# Side-chain replacements in a minibinder against a cytosolic protein

The target is a cytosolic protein, or possibly one domain of it: MSLFKNIFGHSETDKMVSKVNWKPLSDLGQLNEIKDLSHEKTVVIFKHSTRCSVSRMVLKQFENEYKLENKLALYFLDLLEHRDISNEIANSFGIVHQSPQLIVIQNGVAVYNASHESIDANDLGRFF

Its site combines a helical surface with a neighbouring loop, and faces this starting minibinder of 64 residues: SNEKLAEKIEYIIAIIMFKARLKLFKKQLIKYKEQGRIEEYEALKKHIKRLQRLIRYFYIDLAN

The predicted pose of the binder on its target:
């Protein structure tokens, strides 16, 4: 059944939105918490621009294909609202900013990133 | 509305761009196979499939 019927005008998204348990990344202090957590559990940051059609579709594809449930800690960063956090991520982890961008963090360091159409939820199993 | 039209134009541009990339990736896929570069071949094949699915999401949304 297509999720793109008139339910969400707006495609209906609430049917399986809970497949991905996003934690919002909305405060700079959370970056320290993320670094600490990454010593115990792999952390993924998904950087998303809500005004970018490519970012929206890449996010849809990621959410539909993600199968690791709560095995990874997934954070969602709204780039339009949190440019300061995005800048700090680039600075702290040594990663050139891209949008959309997925970053994988283990043991306080970024071990992987992908951007745009290279973002693939199926690539995350090797970090579990 | 003008915002809705602008979004549809963005989708069309994205589709054109990704279709052009897809054409180049398919040519590169053949080269990897001819060179015996099996790991690169399999990785690019997966990327092509992801890109095709992404293009379908754009088409489905555009038809709304």
């Amino acid at each position: 059944m297509s999720l793109f019927k008139n339910i969400f005008g707006h495609s209906e998204t609430d049917k399986m939105v809970s497949k991905v348990n996003w934690k919002p990344l909305s405060d700079l202090g959370q970056l320290n918490e993320i670094k600490d957590l990454s010593h115990e559990k792999t952390v993924v940051i998904f950087k998303h621009s809500t005004r970018c059609s490519v970012s929206r579709m890449v996010l849809k594809q990621f959410e539909n294909e993600y199968k690791l449930e709560n095995k990874l800690a997934l954070y969602f960063l709204d780039l339009l609202e949190h440019r300061d956090i995005s800048n700090e991520i680039a600075n702290s982890f040594g990663i050139v900013h891209q949008s959309p961008q997925l970053i994988v963090i283990q043991n306080g360091v970024a071990v992987y990133n992908a951007s745009h159409e290279s973002i693939d939820a199926n690539d995350l199993g090797r970090f579990f | 509305s003008n915002e809705k039209l602008a979004e549809k134009i963005e989708y069309i541009i994205a589709i054109i761009m990704f279709k052009a990339r897809l054409k180049l990736f398919k040519k590169q896929l053949i080269k990897y196979k001819e060179q015996g570069r099996i790991e690169e071949y399999e990785a690019l094949k997966k990327h092509i499939k992801r890109l095709q699915r992404l293009i379908r999401y754009f088409y489905i949304d555009l038809a709304n």

On the target, hydrophobic V54, M57 and V58 lie among polar S53, Q61 and N64, basic R56 and K60, and acidic E65. The loop contributes E117, S118 and D120, followed by helical N122 and D123. All structures and binding effects here are computed and would need confirming by experiment. Each step alters the working design, the best binder so far.

1. L51T and L54M alter the binder's second helix, where both leucines touch target E117 and L54 also meets M57, V58 and Q61. Against the working design, the pair likely ties on predicted binding and is not kept. T51 only grazes E117, while M54 loses Q61 but still covers M57 and V58, which may be enough.

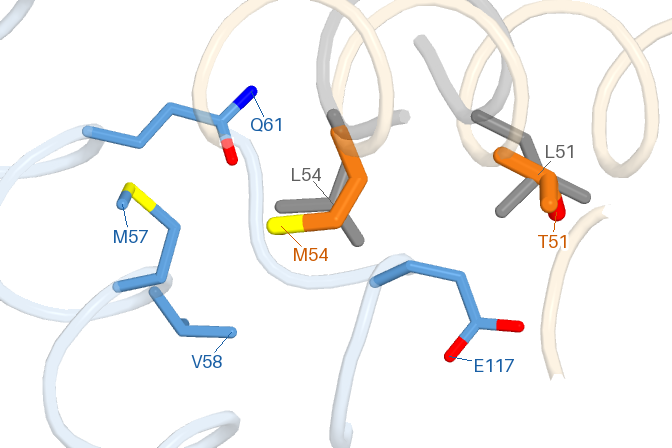
L54M and L51T near target M57, V58, Q61 and E117, with old side chains gray, new ones orange and target residues blue. In every panel, a dashed line is a polar contact in that particular model; the text goes by what most predictions agree on, which may be fewer bonds.

2. E10W, Y11G and F18I fall in the first helix. E10 grazes target R51 and S53, Y11 rests against S53 and M57, and F18 against V54 and E117. The change seems to hurt predicted binding. The binder cannot be placed reliably; glycine may weaken the helix, but any of the three could be responsible.

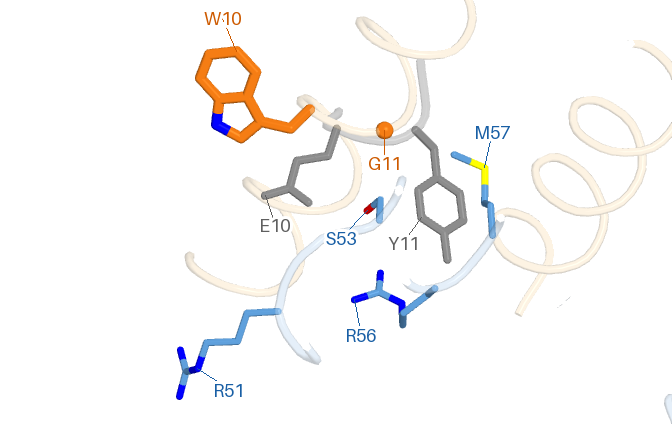
Y11G and E10W with target R51, S53, R56 and M57.

3. A14F enlarges a first-helix residue that brushes target V54, and H47N replaces a second-helix histidine lying against target E117 and S118. Bearing both, the binder is predicted to bind with about unchanged strength, so neither is kept. In a shifted pose, F14 covers target S53 and V54, and N47 hydrogen-bonds to S118. Contacts lost by binder F18, R50 and F58 may offset the gains.

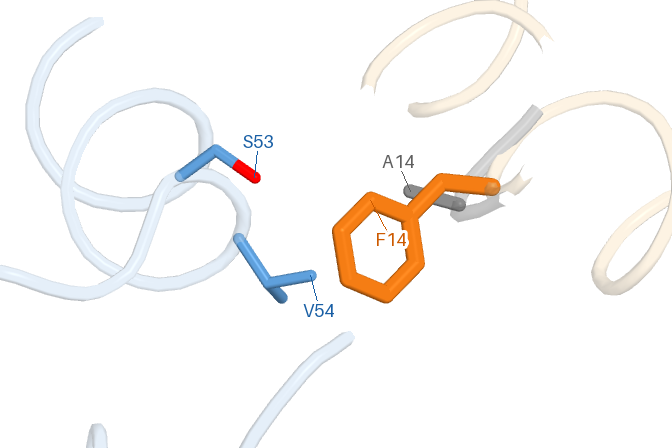
A14F beside target S53 and V54.

4. L54N, I60L and D61S lie along the second helix. L54 covers target M57 and V58, I60 has no regular partner, and D61 touches target M57 and forms a salt bridge with K60. For this set, predicted binding is lower. No dependable complex emerges, but a polar amide on the hydrophobic patch and a lost charge pair are both plausible costs.

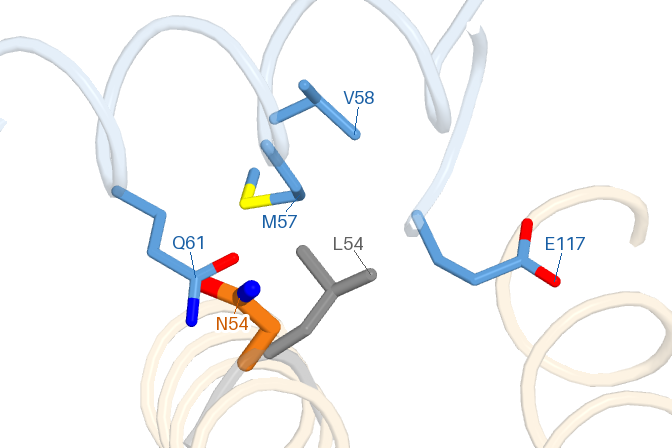
L54N laid onto the earlier design's pose, with target M57, V58, Q61 and E117.

5. R50I and R53M remove two second-helix arginines. R50 pairs with target D120 and makes a backbone hydrogen bond with Q61, while R53 pairs with target E65. Against the working design, the variant likely loses on computed binding. Its placement is uncertain, though hydrophobic side chains may suit this acidic edge poorly.

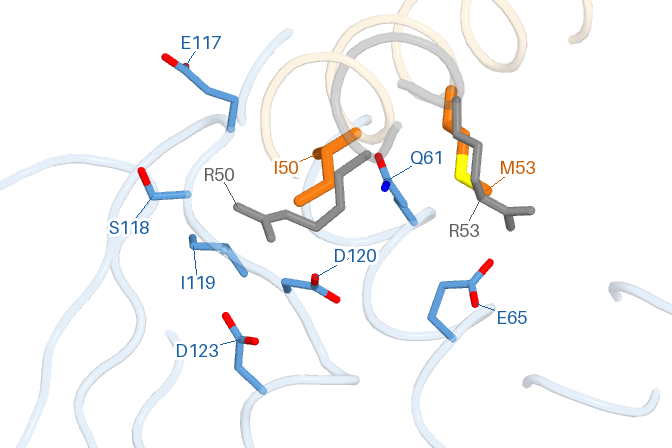
R50I and R53M amid target Q61, E65, E117 and D120.

6. F18M, R53K and F58W span both helices. F18 touches target V54 and E117, R53 bridges to E65, and F58 sits over S53, V54 and M57. In the prediction, the change seems to hurt. There is no trustworthy geometry to explain why. Each replacement keeps its general chemistry, so shape or reach may be the problem.

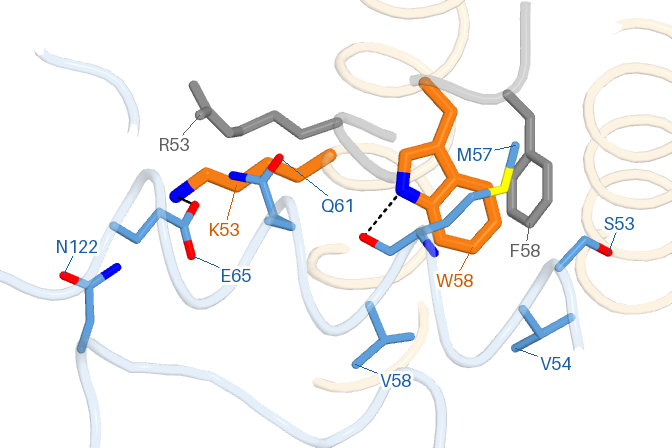
F58W and R53K with target S53, V54, M57 and E65.

7. R50Y, R53H and F58N replace the binder's partners for target D120 and E65, along with its ring over V54 and M57. Bearing these, the binder is expected to bind less strongly. The pose is unresolved, and the likely losses of charge pairing and hydrophobic cover cannot be separated.

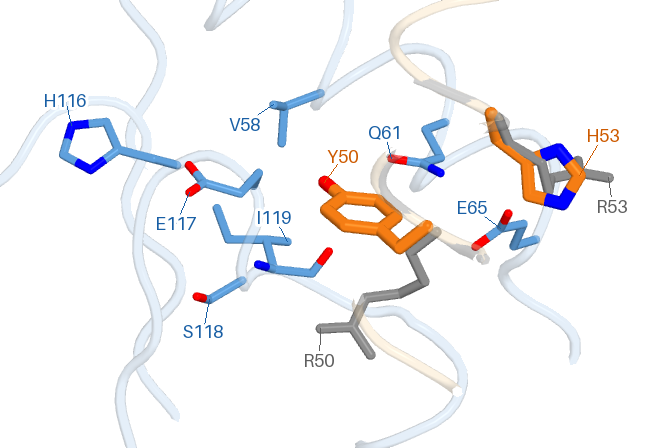
R50Y and R53H laid onto the earlier design's pose, near target Q61, E65, E117 and S118.

8. H47Q alone changes the histidine beside target E117 and S118. For H47Q, modelled binding is roughly steady, and the working design stays. Q47 hydrogen-bonds to E117, as suits an amide facing a carboxylate. Binder R53 and Y57 gain polar contacts while F18 and R50 give up contacts, apparently an even trade.

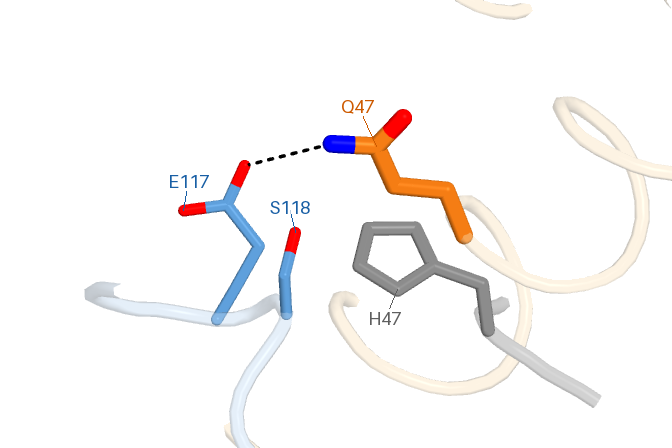
H47Q beside target E117 and S118.

9. E7Q neutralizes the first-helix partner of target R56, H47K changes the residue against the target loop, and L54T shortens the one over target M57 and V58. Against the working design, the trio likely loses on predicted binding. No contacts can be assigned with confidence. Threonine is a suspect, being small, polar and less comfortable in a helix than leucine.

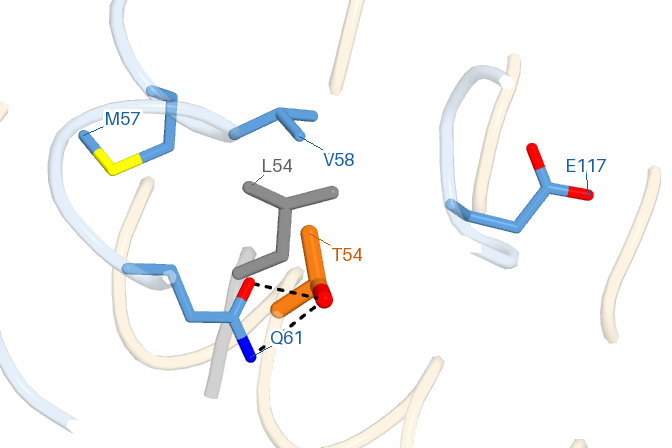
L54T with target M57, V58, Q61 and E117.

10. E10K reverses a charge at the fringe of target R51 and S53, and F58Y adds a hydroxyl to the ring over S53, V54 and M57. The change seems to hurt computed binding. With the pose undetermined, repulsion from the target's arginines and burial of the hydroxyl are both only guesses.

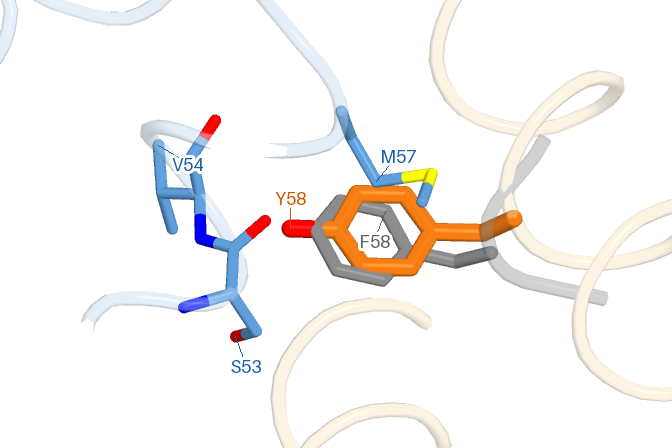
F58Y against target S53, V54 and M57.

11. E10D shortens that same fringe residue, while L54F and F58P replace side chains covering target V54, M57 and V58. Bearing all three, the binder is predicted to bind about as strongly, and none is kept. The pose shifts: D10 hydrogen-bonds to target S53 and takes over the R56 salt bridge from binder E7. F54 retains leucine's partners, but P58 has no lasting contact. New packing by binder I13 and A14 may help compensate.

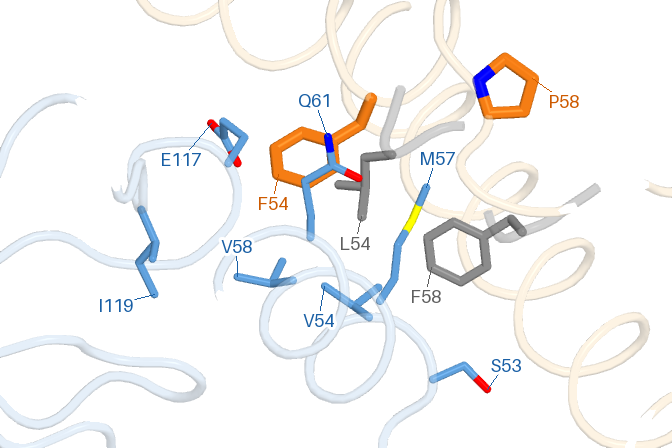
L54F and F58P with target V54, M57, V58, Q61 and E117.

12. R50F alone puts an aromatic ring in place of the arginine that engages target D120 and Q61. For R50F, predicted binding is lower. No reliable arrangement is found; a rigid, bulky hydrophobe probably fits badly beside the acidic loop.

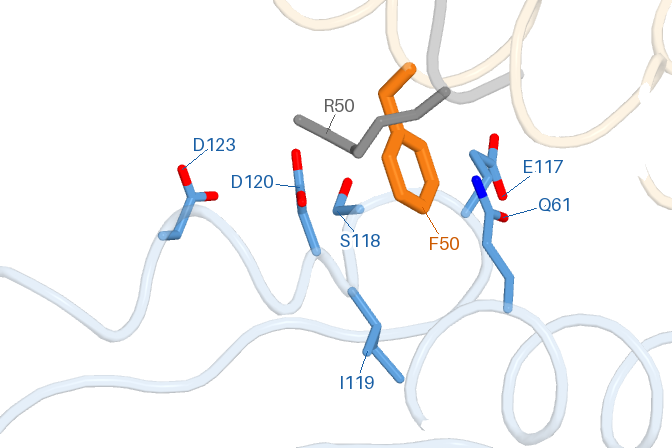
R50F near target Q61, E117, S118 and D120.

13. L54K alone puts a charge where leucine meets target M57, V58, Q61 and E117. Against the working design, it likely loses on modelled binding. The binder has no well-defined position. Burying an amine against M57 and V58 presumably costs more than nearby E117 can repay.

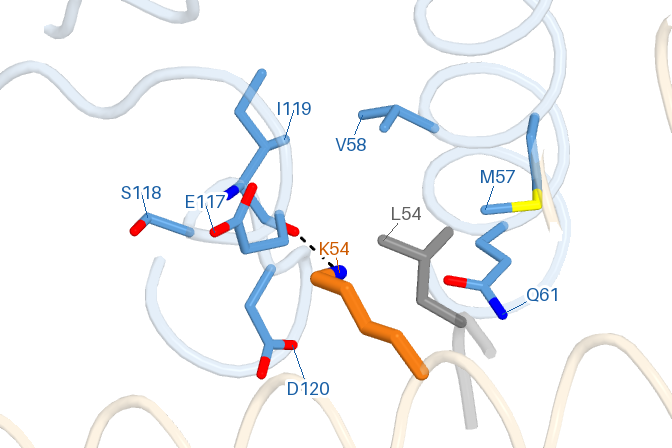
L54K with target M57, V58, Q61 and E117.

14. R50G removes the side chain that pairs with target D120. The change seems to help predicted binding, and this becomes the working design. G50 only skims target E117, and the binder shifts, bringing A14 and F18 onto target M57 and E10 onto S53. Binder E7 loses target R56, Y11 loses S53, and F18 loses E117. Since phenylalanine also removes the charge yet fares worse, the benefit probably comes from room to reseat the helices.

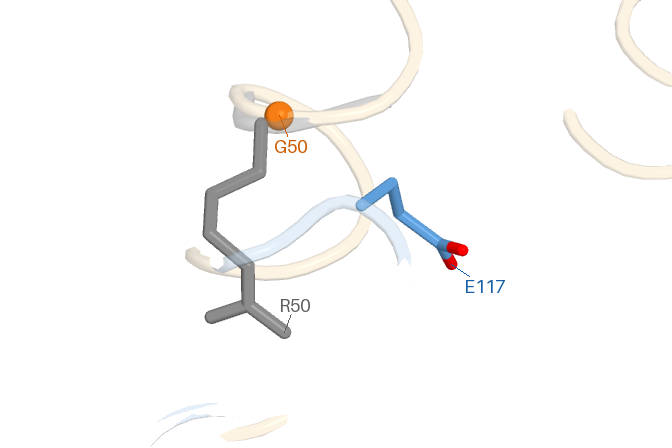
R50G near target E117, with the old binder laid onto the new pose.

15. Y11D replaces the ring on target M57, and K46N a second-helix lysine that now hydrogen-bonds to target Y112 and touches S118. Bearing both, the binder is predicted to bind far less strongly. The complex is too uncertain to read. A carboxylate beside methionine and a positive charge lost near the acidic loop could each contribute.

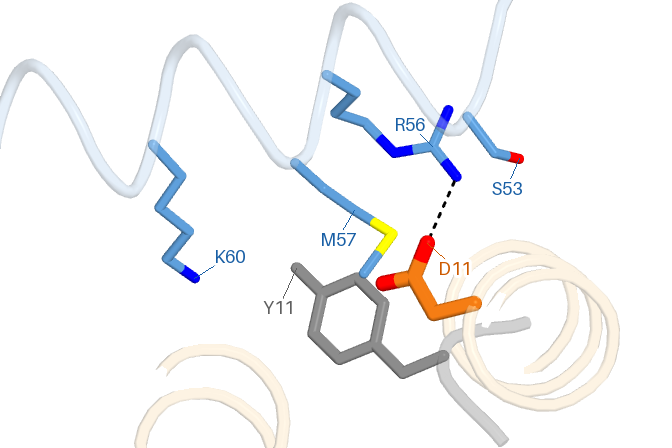
Y11D with target S53, R56, M57 and K60.

16. F18Q replaces the ring now on target V54 and M57, and H47Q the histidine now hydrogen-bonded to target E117 and S118. For the pair, computed binding is higher, and both are carried forward. Q18 just brushes V54, while Q47 keeps a hydrogen bond to E117. Binder Y11 regains target S53, and Y57 gains M57 and a hydrogen bond to E65, though A14 loses M57 and F58 loses K60. These adjustments may explain the gain. H47Q tied on an earlier design, so neither replacement is isolated here.

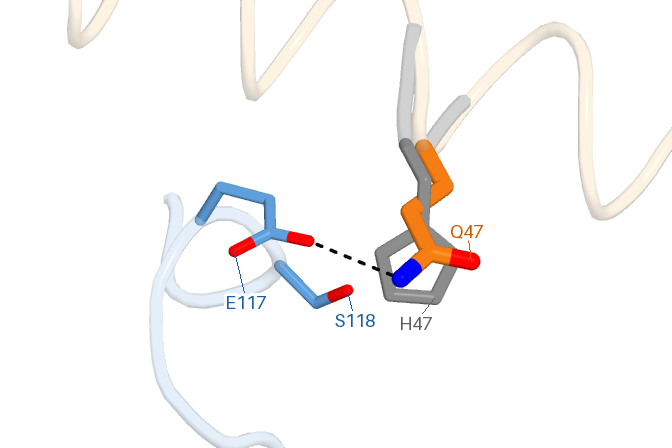
H47Q beside target E117 and S118, with the old binder laid onto the new pose.

17. Y11N, K19E and R53K come together. Y11 touches target S53 and M57, and K19, also in the first helix, has no consistent partner. R53 contacts target Q61, E65, D120 and the I119 backbone. Against the working design, the set likely wins on predicted binding and is kept. N11 hydrogen-bonds to target S53, K53 retains Q61 and the E65 salt bridge, and E19 remains unengaged. The contacts do not readily explain the improvement.

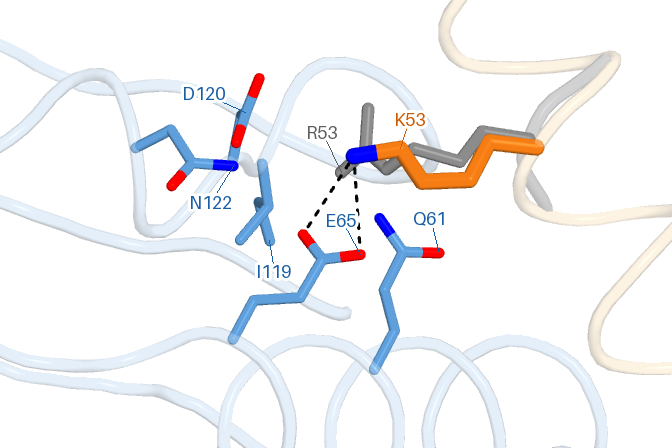
R53K with target Q61, E65, I119, D120 and N122.

The best design overall carries Y11N, F18Q, K19E, H47Q, R50G and R53K, has a confidently modelled interface, and is predicted to bind far better than the start: SNEKLAEKIENIIAIIMQEARLKLFKKQLIKYKEQGRIEEYEALKKQIKGLQKLIRYFYIDLAN

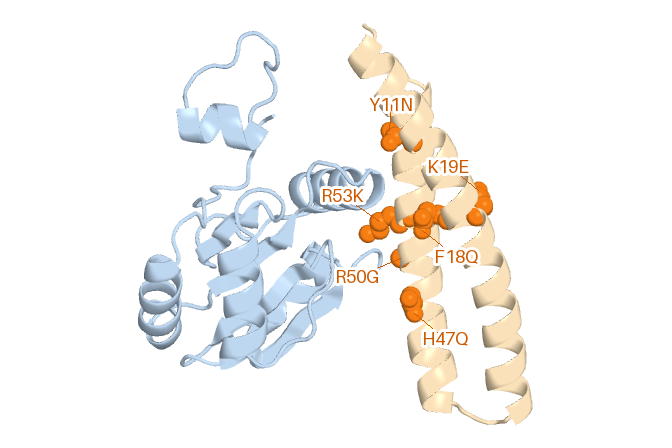
The whole final complex, with the target pale blue, the binder pale orange and side chains that differ from the start as orange spheres.

The predictions favor a hydrophobic centre over target V54, M57 and V58, supplied by binder L54, Y57 and F58. Position 54 appears to need a nonpolar side chain: variants with methionine or phenylalanine hold level, while lysine loses alone, and asparagine and threonine lose in combinations. Phenylalanine is the safest choice at 58, although one proline variant ties.

Around that centre, the favored design matches charges, pairing binder E10 with target R56, D61 with K60, R21 with E117, K46 with D123, and K53 with E65. Binder N11, Q47 and Y57 add hydrogen bonds to target S53, E117, and N64 and E65, respectively. At binder position 50, the predictions favor glycine, the only improvement isolated by a single replacement, even at the price of a salt bridge. They argue against bulky hydrophobes there and, less separably, against combining aspartate at 11 with the loss of K46.